The target is the bacterial Veg protein, and the binder is a nanobody. The site lies mainly on the target's β-strands and neighbouring loops, with a helix at its edge. All structures and binding effects described here are inferred by computation, and none has been observed experimentally.

Target sequence: MKNSLSEIRKKIEAHLGEKVRVRANKGRKKIEEKYGVLEETYPCLFTVKIVEAGHKVSYSYAELLTREVEVELCSTRQKIL

Starting nanobody: QVQLVESGGGLVQAGGSLRLSCAASGFTGPIFVWWWYRQAPGKEREWVAAIFVSDGFTWYADSVKGRFTISRDNAKNTVYLQMNSLKPEDTAVYYCNVLARRPSYGLGDYWGQGTQVTVSA

Co-folded model of the target and the binder:
């Protein structure tokens, strides 16, 4: 499974600076959609700077795998996972 | 050396207009997003507007929507904030903020020093 996590990180790294739409399940039927910029990656998580409020949010690669978070590249409309 | 310089602030009567500028210099990589923020005395800094460089898409805080317009000059590394129908509540130091490619790996988050806007009743 190392290949899966490191591949996810590399995909995010390849798109740093790109505009994304992030859909996050906040629980209890709360789904939040925000636009932001892929900012930085770490071994287990990545950050997005949310455009509307200008704050930074971290998401784990596990959240992408479970689809609790979805990240879509605005330029291609393709999901990273 | 990377620098953001805001200008265009000043004293204006309520109902008036001002145009702020933020000029970027020394950046060796692309700027991806420009933000304007403001901070009134005794309050936390708040977001005002944003513009994506790639497609020109803009966002505004509810408190300024319809009154303020963010724009940029593609030929210059400069963003503007046109502020119309100003209210005393708009009194603040206005800051420019960008997310840009660092000379090293990754992105950097850069801030200007701010420009004062004072709106008198």
């Amino acid at each position: 499974m190392k290949n899966s996590l490191s591949e996810i990180r590399k995909k995010i790294e390849a798109h740093l600076g790109e505009k994304v739409r992030v859909r996050a399940n906040k629980g209890r039927k709360k789904i939040e959609e925000k636009y932001g910029v892929l900012e930085e990656t770490y071994p287990c998580l990545f950050t997005v700077k949310i455009v509307e409020a200008g704050h930074k949010v971290s998401y784990s690669y596990a959240e992408l795998l479970t689809r609790e978070v979805e990240v879509e590249l605005c330029s291609t409309r393709q999901k990273i996972l | 050396q990377v620098q953001l310089v805001e200008s265009g602030g000043g004293l204006v009567q309520a109902g008036g207009s001002l145009r702020l500028s933020c000029a970027a210099s020394g950046f060796t990589g692309p700027i991806f997003v420009w933000w304007w923020y403001r901070q009134a005395p005794g309050k936390e800094r708040e977001w005002v507007a944003a513009i994506f460089v790639s497609d020109g898409f803009t966002w505004y805080a509810d408190s300024v929507k319809g009154r303020f317009t963010i724009s940029r000059d593609n030929a210059k590394n400069t963003v503007y904030l046109q502020m119309n129908s100003l209210k005393p509540e708009d009194t603040a130091v206005y800051y420019c903020n960008v997310l840009a490619r660092r000379p090293s790996y990754g992105l950097g988050d850069y801030w200007g020093q701010g420009t004062q806007v004072t709106v008198s009743a």

Residues are numbered sequentially along each chain, without an antibody numbering scheme. At the outset, the nanobody's Val33, Trp35, Phe52, Trp59 and Leu99 cover a patch that includes the target's Tyr35, Val37 and Val51, with charged contacts around it. Every swap is made in the nanobody, and each mutant is built from and compared with the working design, the best one so far.

## Mutant 1: positions 32 and 57

The Phe32→Asn/Phe57→Tyr variant is predicted to bind the target more tightly than the starting design. In CDR1, Phe32 rests against the target's Gly17, whereas Asn32 hydrogen-bonds to that glycine's backbone. Glycine leaves its backbone accessible, which may suit a small amide. In CDR2, Phe57 only grazes the target's Lys19, and Tyr57 has no lasting contact.

Elsewhere, Val33 gains contact with the target's Val51, while a few interactions disappear, including Asp55's salt bridge to the target's Lys19. Neither swap can be credited alone, and both enter the working design.

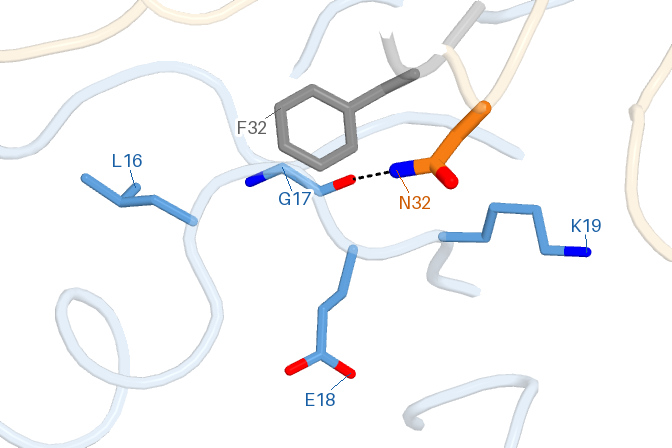
Phe32→Asn beside the target's Leu16 to Lys19, with the old side chain gray, the new one orange and target residues blue. In every panel, a dashed line is a polar contact in that particular model; the text counts only contacts that most of the models share.

## Mutant 2: positions 55 and 107

Per the model, Asp55→Glu/Leu107→Met probably enhances recognition of the target. Asp55 in CDR2 hardly reaches the target's Lys19, but glutamate, one carbon longer, forms a salt bridge with it. Met107 in CDR3 lies against the target's Leu16, Gly17 and Glu39, just as leucine does.

Tyr57 also settles against the target's Tyr35, and Arg101 hydrogen-bonds to the backbone of the target's Leu16. The salt bridge is a plausible contributor, although the swaps are not separated. Both are carried forward.

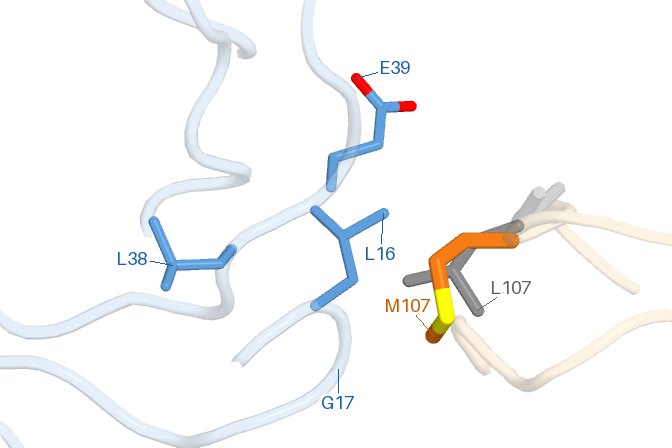
Leu107→Met among the target's Leu16, Gly17, Leu38 and Glu39.

## Mutant 3: positions 32 and 54

Asn32→Gln/Ser54→Lys is predicted to render the binder far less potent at binding the target. In the working design, Asn32 bonds to the backbone of the target's Gly17 and touches its Lys19, while Ser54 in CDR2 hydrogen-bonds to the same lysine. The mutant has no reliable modelled placement, so its contacts are unknown. Glutamine may overshoot the backbone, or the new lysine may repel Lys19. Neither swap is kept.

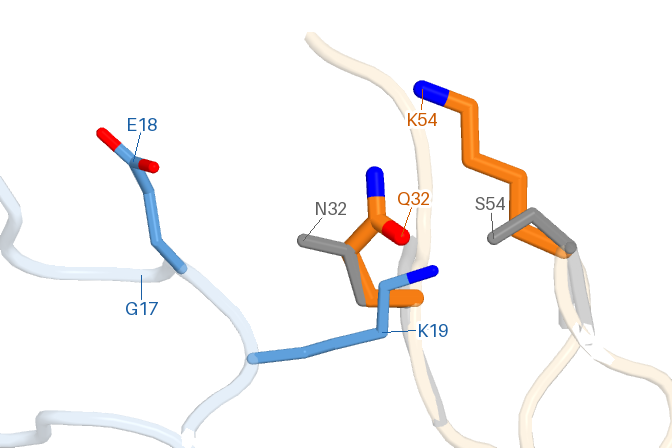
Asn32→Gln/Ser54→Lys laid onto the working design's pose, near the target's Gly17, Glu18 and Lys19.

## Mutant 4: positions 59 and 101

The Trp59→His/Arg101→Tyr variant is expected to bind much less tightly than the working design. Trp59 in CDR2 spans the target's Tyr35, Val51 and Glu52, and Arg101 in CDR3 bonds to the backbone of its Leu16. No trustworthy complex emerges for the mutant. Histidine offers less nonpolar surface than tryptophan, and tyrosine lacks arginine's flexible reach, so either swap could be responsible. Both are dropped.

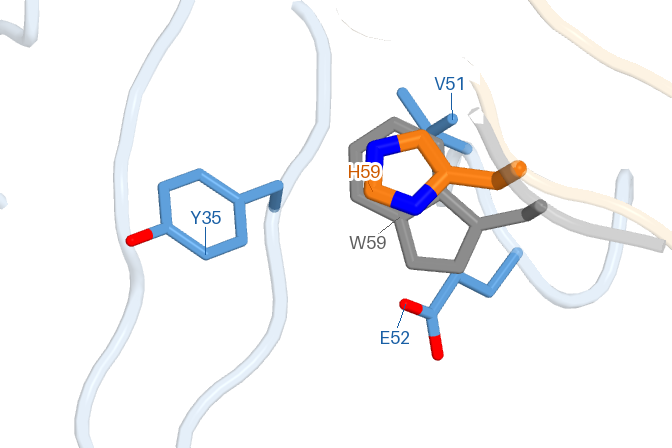
Trp59→His beside the target's Tyr35, Val51 and Glu52.

## Mutant 5: positions 32 and 33

In the prediction, Asn32→Tyr/Val33→Met probably impairs recognition severely. The swaps remove the amide that bonds to the target's Gly17 and the compact CDR1 side chain that sits on its Val37 and Val51. The mutant cannot be placed on the target with confidence. Crowding by two larger neighbours is a reasonable guess, and the working design stands.

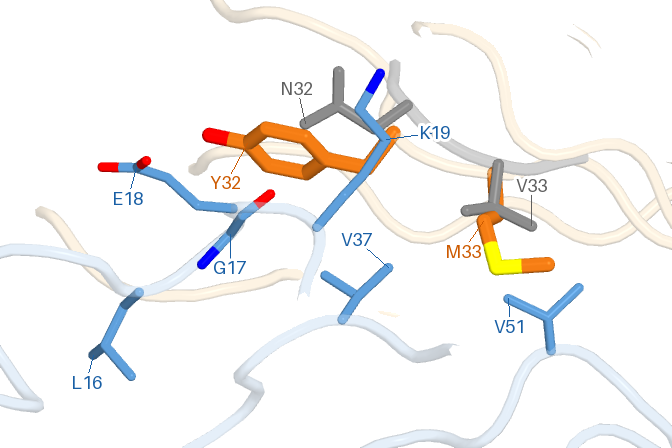
Asn32→Tyr/Val33→Met laid onto the working design's pose, near the target's Gly17, Lys19, Val37 and Val51.

## Mutant 6: positions 57 and 105

Tyr57→Trp/Tyr105→Trp leaves the binder neither more nor less potent in predicted binding. Trp57 leans on the target's Tyr35, as tyrosine does. In CDR3, Tyr105 has no stable partner, whereas Trp105 reaches the target's Glu13 and Leu16. Added contact at the rim evidently need not improve a design, and neither swap is adopted.

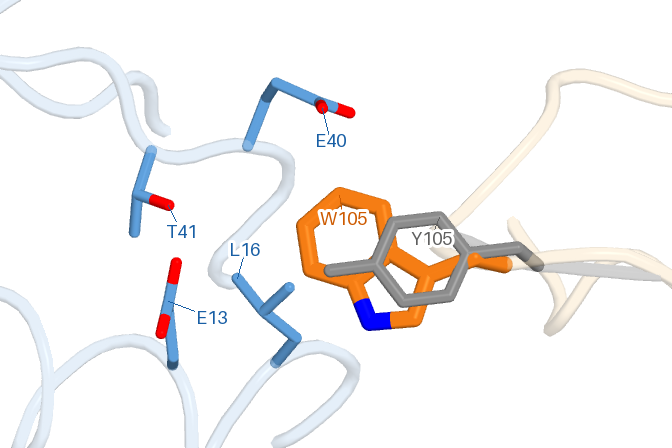
Tyr105→Trp near the target's Glu13, Leu16, Glu40 and Thr41.

## Mutant 7: position 33

The Val33→Tyr variant is computed to bind far less tightly than the working design. Valine touches the target's Val37 and Val51. Tyrosine keeps Val37 but leaves Val51, instead lying against the target's Gly17 and bonding to its backbone. Asn32 loses its contacts with Gly17 and Lys19, and the nanobody's Trp35 stops packing against Val51.

New interactions, including a salt bridge from Arg102 to the target's Glu40, do not compensate. This single swap suggests that a large ring at position 33 displaces useful neighbouring contacts. Valine stays.

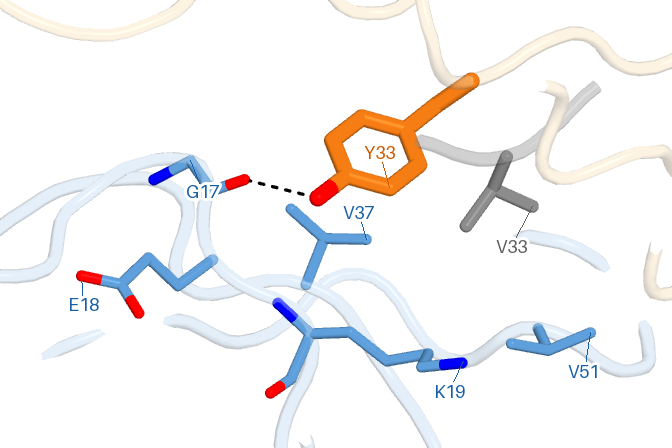
Val33→Tyr among the target's Gly17, Lys19, Val37 and Val51.

## Mutant 8: position 52

According to the model, Phe52→Met probably enhances recognition. Phe52 in CDR2 touches the target's Lys19, Tyr35, Val51 and Cys74, while methionine retains only Lys19 and Tyr35. The shorter list of contacts does not explain the gain, though a flexible, unbranched chain may fit this space more comfortably than a rigid ring. Met52 joins the working design.

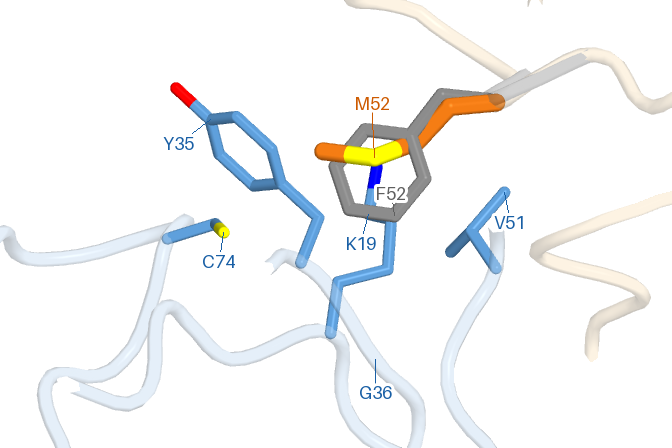
Phe52→Met among the target's Lys19, Tyr35, Val51 and Cys74.

## Mutant 9: position 55

Glu55→Tyr is expected to make the binder neither more nor less potent. Glutamate both lies along the target's Lys19 and forms a salt bridge with it. Tyrosine keeps the packing, and adds contact with the target's Cys74 and a hydrogen bond to its backbone. These may offset the lost charge pair, so an acid does not appear essential. Glu55 is retained.

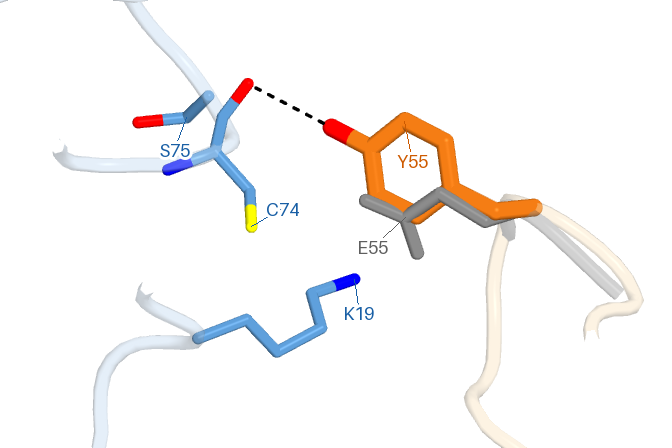
Glu55→Tyr beside the target's Lys19, Cys74 and Ser75.

## Mutant 10: position 105

The Tyr105→Lys variant is predicted to bind about as tightly as the working design. Tyrosine only brushes the target's Glu13, and lysine finds no lasting partner despite that nearby acid. An exposed, mobile charge may simply remain in water. The swap is not kept.

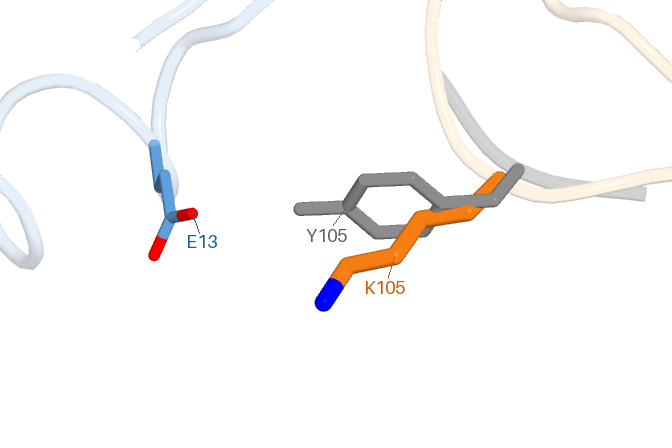
Tyr105→Lys near the target's Glu13.

## Mutant 11: positions 52 and 107

Per the model, Met52→Ile/Met107→Leu probably impairs recognition greatly. Ile52 keeps the target's Lys19 and Tyr35 and adds its Val51. Leu107 keeps the target's Gly17 and Glu39 but loses its Leu16. Around the target's Lys19, Val53's backbone hydrogen bond and Glu55's packing disappear, while Ser54 gains a hydrogen bond.

Both swaps put a branched chain in place of a flexible one, which may disturb the fit, but their shares of the loss are unknown. Both methionines stay.

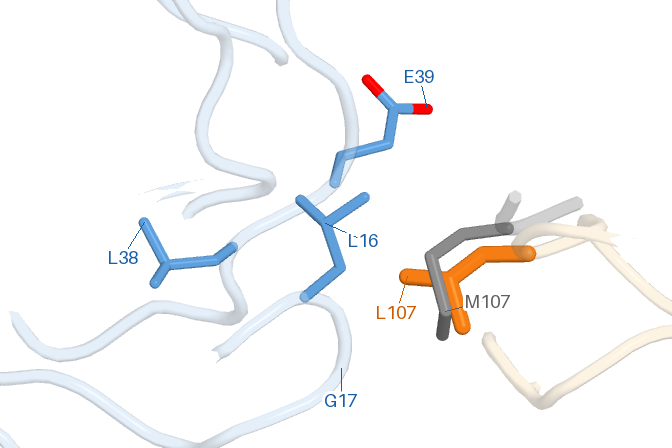
Met107→Leu among the target's Leu16, Gly17, Leu38 and Glu39.

## Mutant 12: positions 105 and 109

Tyr105→Leu/Asp109→Asn renders the binder about equally potent in the prediction. Leu105 loses tyrosine's faint touch on the target's Glu13. Asp109 in CDR3 forms salt bridges with the target's Lys49 and Lys56 but sits close to its like-charged Glu39. Asparagine instead hydrogen-bonds to Glu39 and Lys49, so relief of repulsion may balance the lost attraction. Val53's backbone bond to the target's Lys19 also lapses. The working design is unchanged.

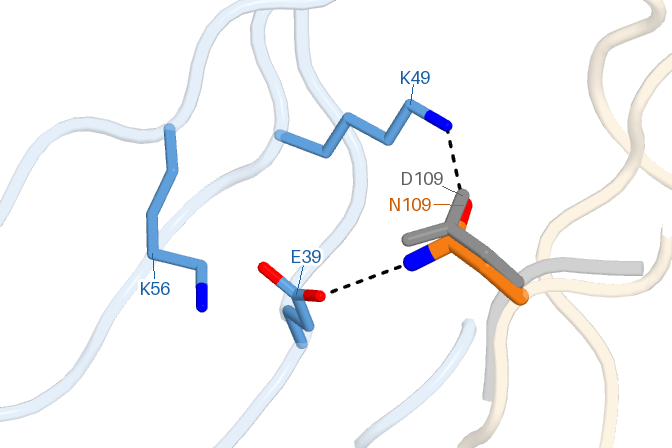
Asp109→Asn among the target's Glu39, Lys49 and Lys56.

## Mutant 13: position 57

The Tyr57→Ile variant is modelled as binding about as tightly as the working design. Isoleucine takes over the contact with the target's Tyr35, suggesting that an aromatic ring is unnecessary. Val53's backbone bond to the target's Lys19 is again lost without evident cost. Tyr57 remains.

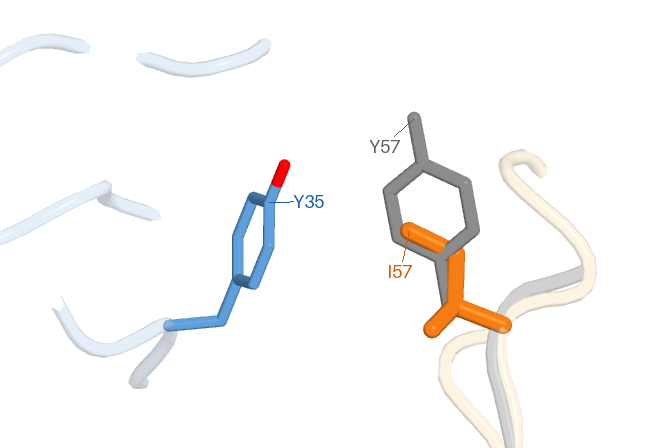
Tyr57→Ile beside the target's Tyr35.

## Mutant 14: positions 57 and 105

In the model, Tyr57→Ile/Tyr105→Gly probably leaves recognition intact. Ile57 again replaces tyrosine against the target's Tyr35, and Gly105 gives up the marginal contact with its Glu13. Since Ile57 alone is neutral, the side chain at 105 appears dispensable. Neither swap is carried forward.

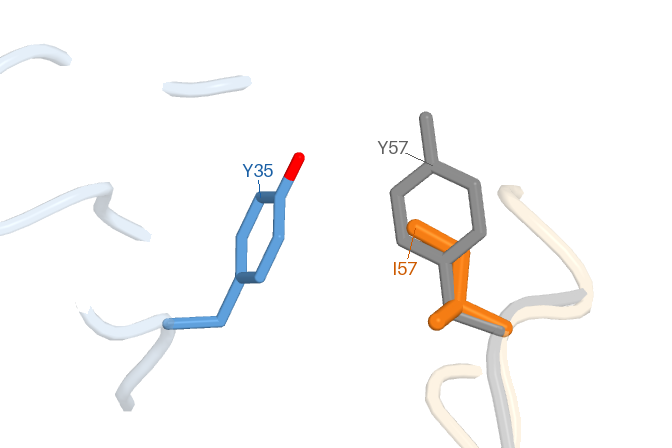
Tyr57→Ile next to the target's Tyr35.

## Mutant 15: positions 52 and 103

Met52→Phe/Pro103→Gly is predicted to render the binder less potent. Phenylalanine adds the target's Val51 and Cys74 to methionine's contacts, while Glu55 stops packing against the target's Lys19. Position 103 in CDR3 has no steady partner with either residue. The result agrees with the earlier single swap at 52, although glycine may also loosen the loop. Both swaps are discarded.

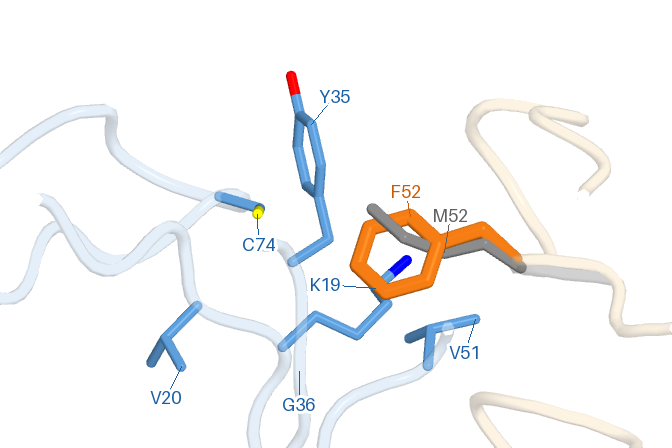
Met52→Phe among the target's Lys19, Tyr35, Val51 and Cys74.

## Mutant 16: positions 53 and 105

The Val53→Phe/Tyr105→Pro variant is expected to bind about as tightly as the working design. Position 53 in CDR2 bonds to the target's Lys19 through its backbone, which phenylalanine does as well as valine. Pro105 loses the slight touch on the target's Glu13 and gains no stable contact. Neither swap is adopted.

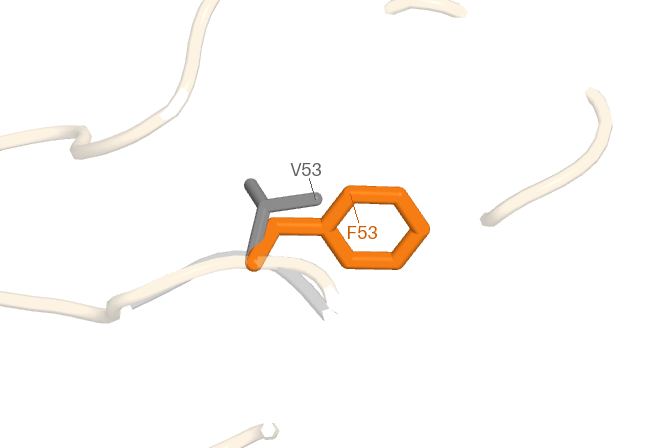
Val53→Phe, with no target residue close enough to be drawn.

## Mutant 17: positions 33 and 101

Per the model, Val33→His/Arg101→Leu probably impairs recognition severely. Histidine puts a polar ring where valine meets the target's Val37 and Val51, and leucine's side chain cannot reproduce arginine's bond to the backbone of the target's Leu16. No dependable arrangement is found for the complex. The result fits the other enlargements at 33, but the swap at 101 may contribute. Both are rejected.

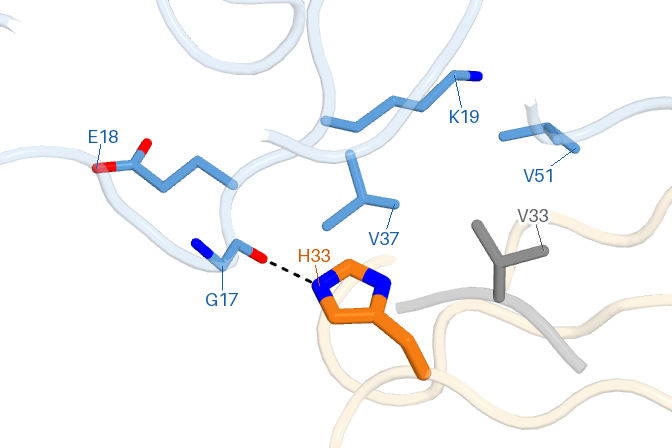
Val33→His near the target's Gly17, Lys19, Val37 and Val51.

## What the target wants

The best design is mutant 8, which carries Phe32→Asn/Phe52→Met/Asp55→Glu/Phe57→Tyr/Leu107→Met. It is predicted to bind far better than the starting nanobody, with a confidently modelled interface.

Final nanobody: QVQLVESGGGLVQAGGSLRLSCAASGFTGPINVWWWYRQAPGKEREWVAAIMVSEGYTWYADSVKGRFTISRDNAKNTVYLQMNSLKPEDTAVYYCNVLARRPSYGMGDYWGQGTQVTVSA

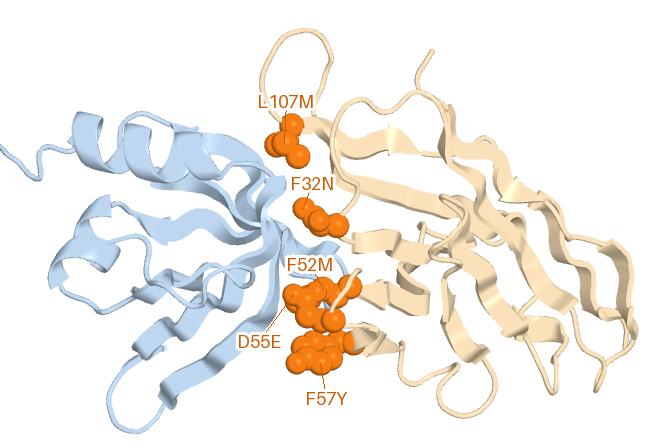
The final complex, with the target pale blue, the nanobody pale orange and the side chains that differ from the start as orange spheres.

The predictions favor nonpolar cover for the target's Tyr35, Val37 and Val51, supplied by the nanobody's Val33, Trp35, Trp59 and Leu99. The clearest preferences are for compact valine over tyrosine at 33 and flexible methionine over phenylalanine at 52. Trp47 against the target's Glu52 and Ala53, and Asn97 bonded to its Lys49, also support the interface, though these, like Trp35 and Leu99, are never varied.

Along the target's Leu16 to Lys19, the favored design uses Asn32 and Arg101 as backbone hydrogen-bond partners and Met107 for packing. The evidence for these, and for Trp59, comes only from paired swaps. Glutamate or tyrosine serves at 55, aspartate or asparagine at 109, and an aromatic or aliphatic side chain at 57. Position 105 accepts every residue tried, and 53 tolerates a ring.

The predictions argue against enlarging 32 or 33, placing lysine at 54 beside the target's Lys19, replacing Trp59 or Arg101, and exchanging both methionines for branched residues, with the caution that most of these changes are tested in pairs. On this surface, they favor a comfortable fit over a greater number of contacts.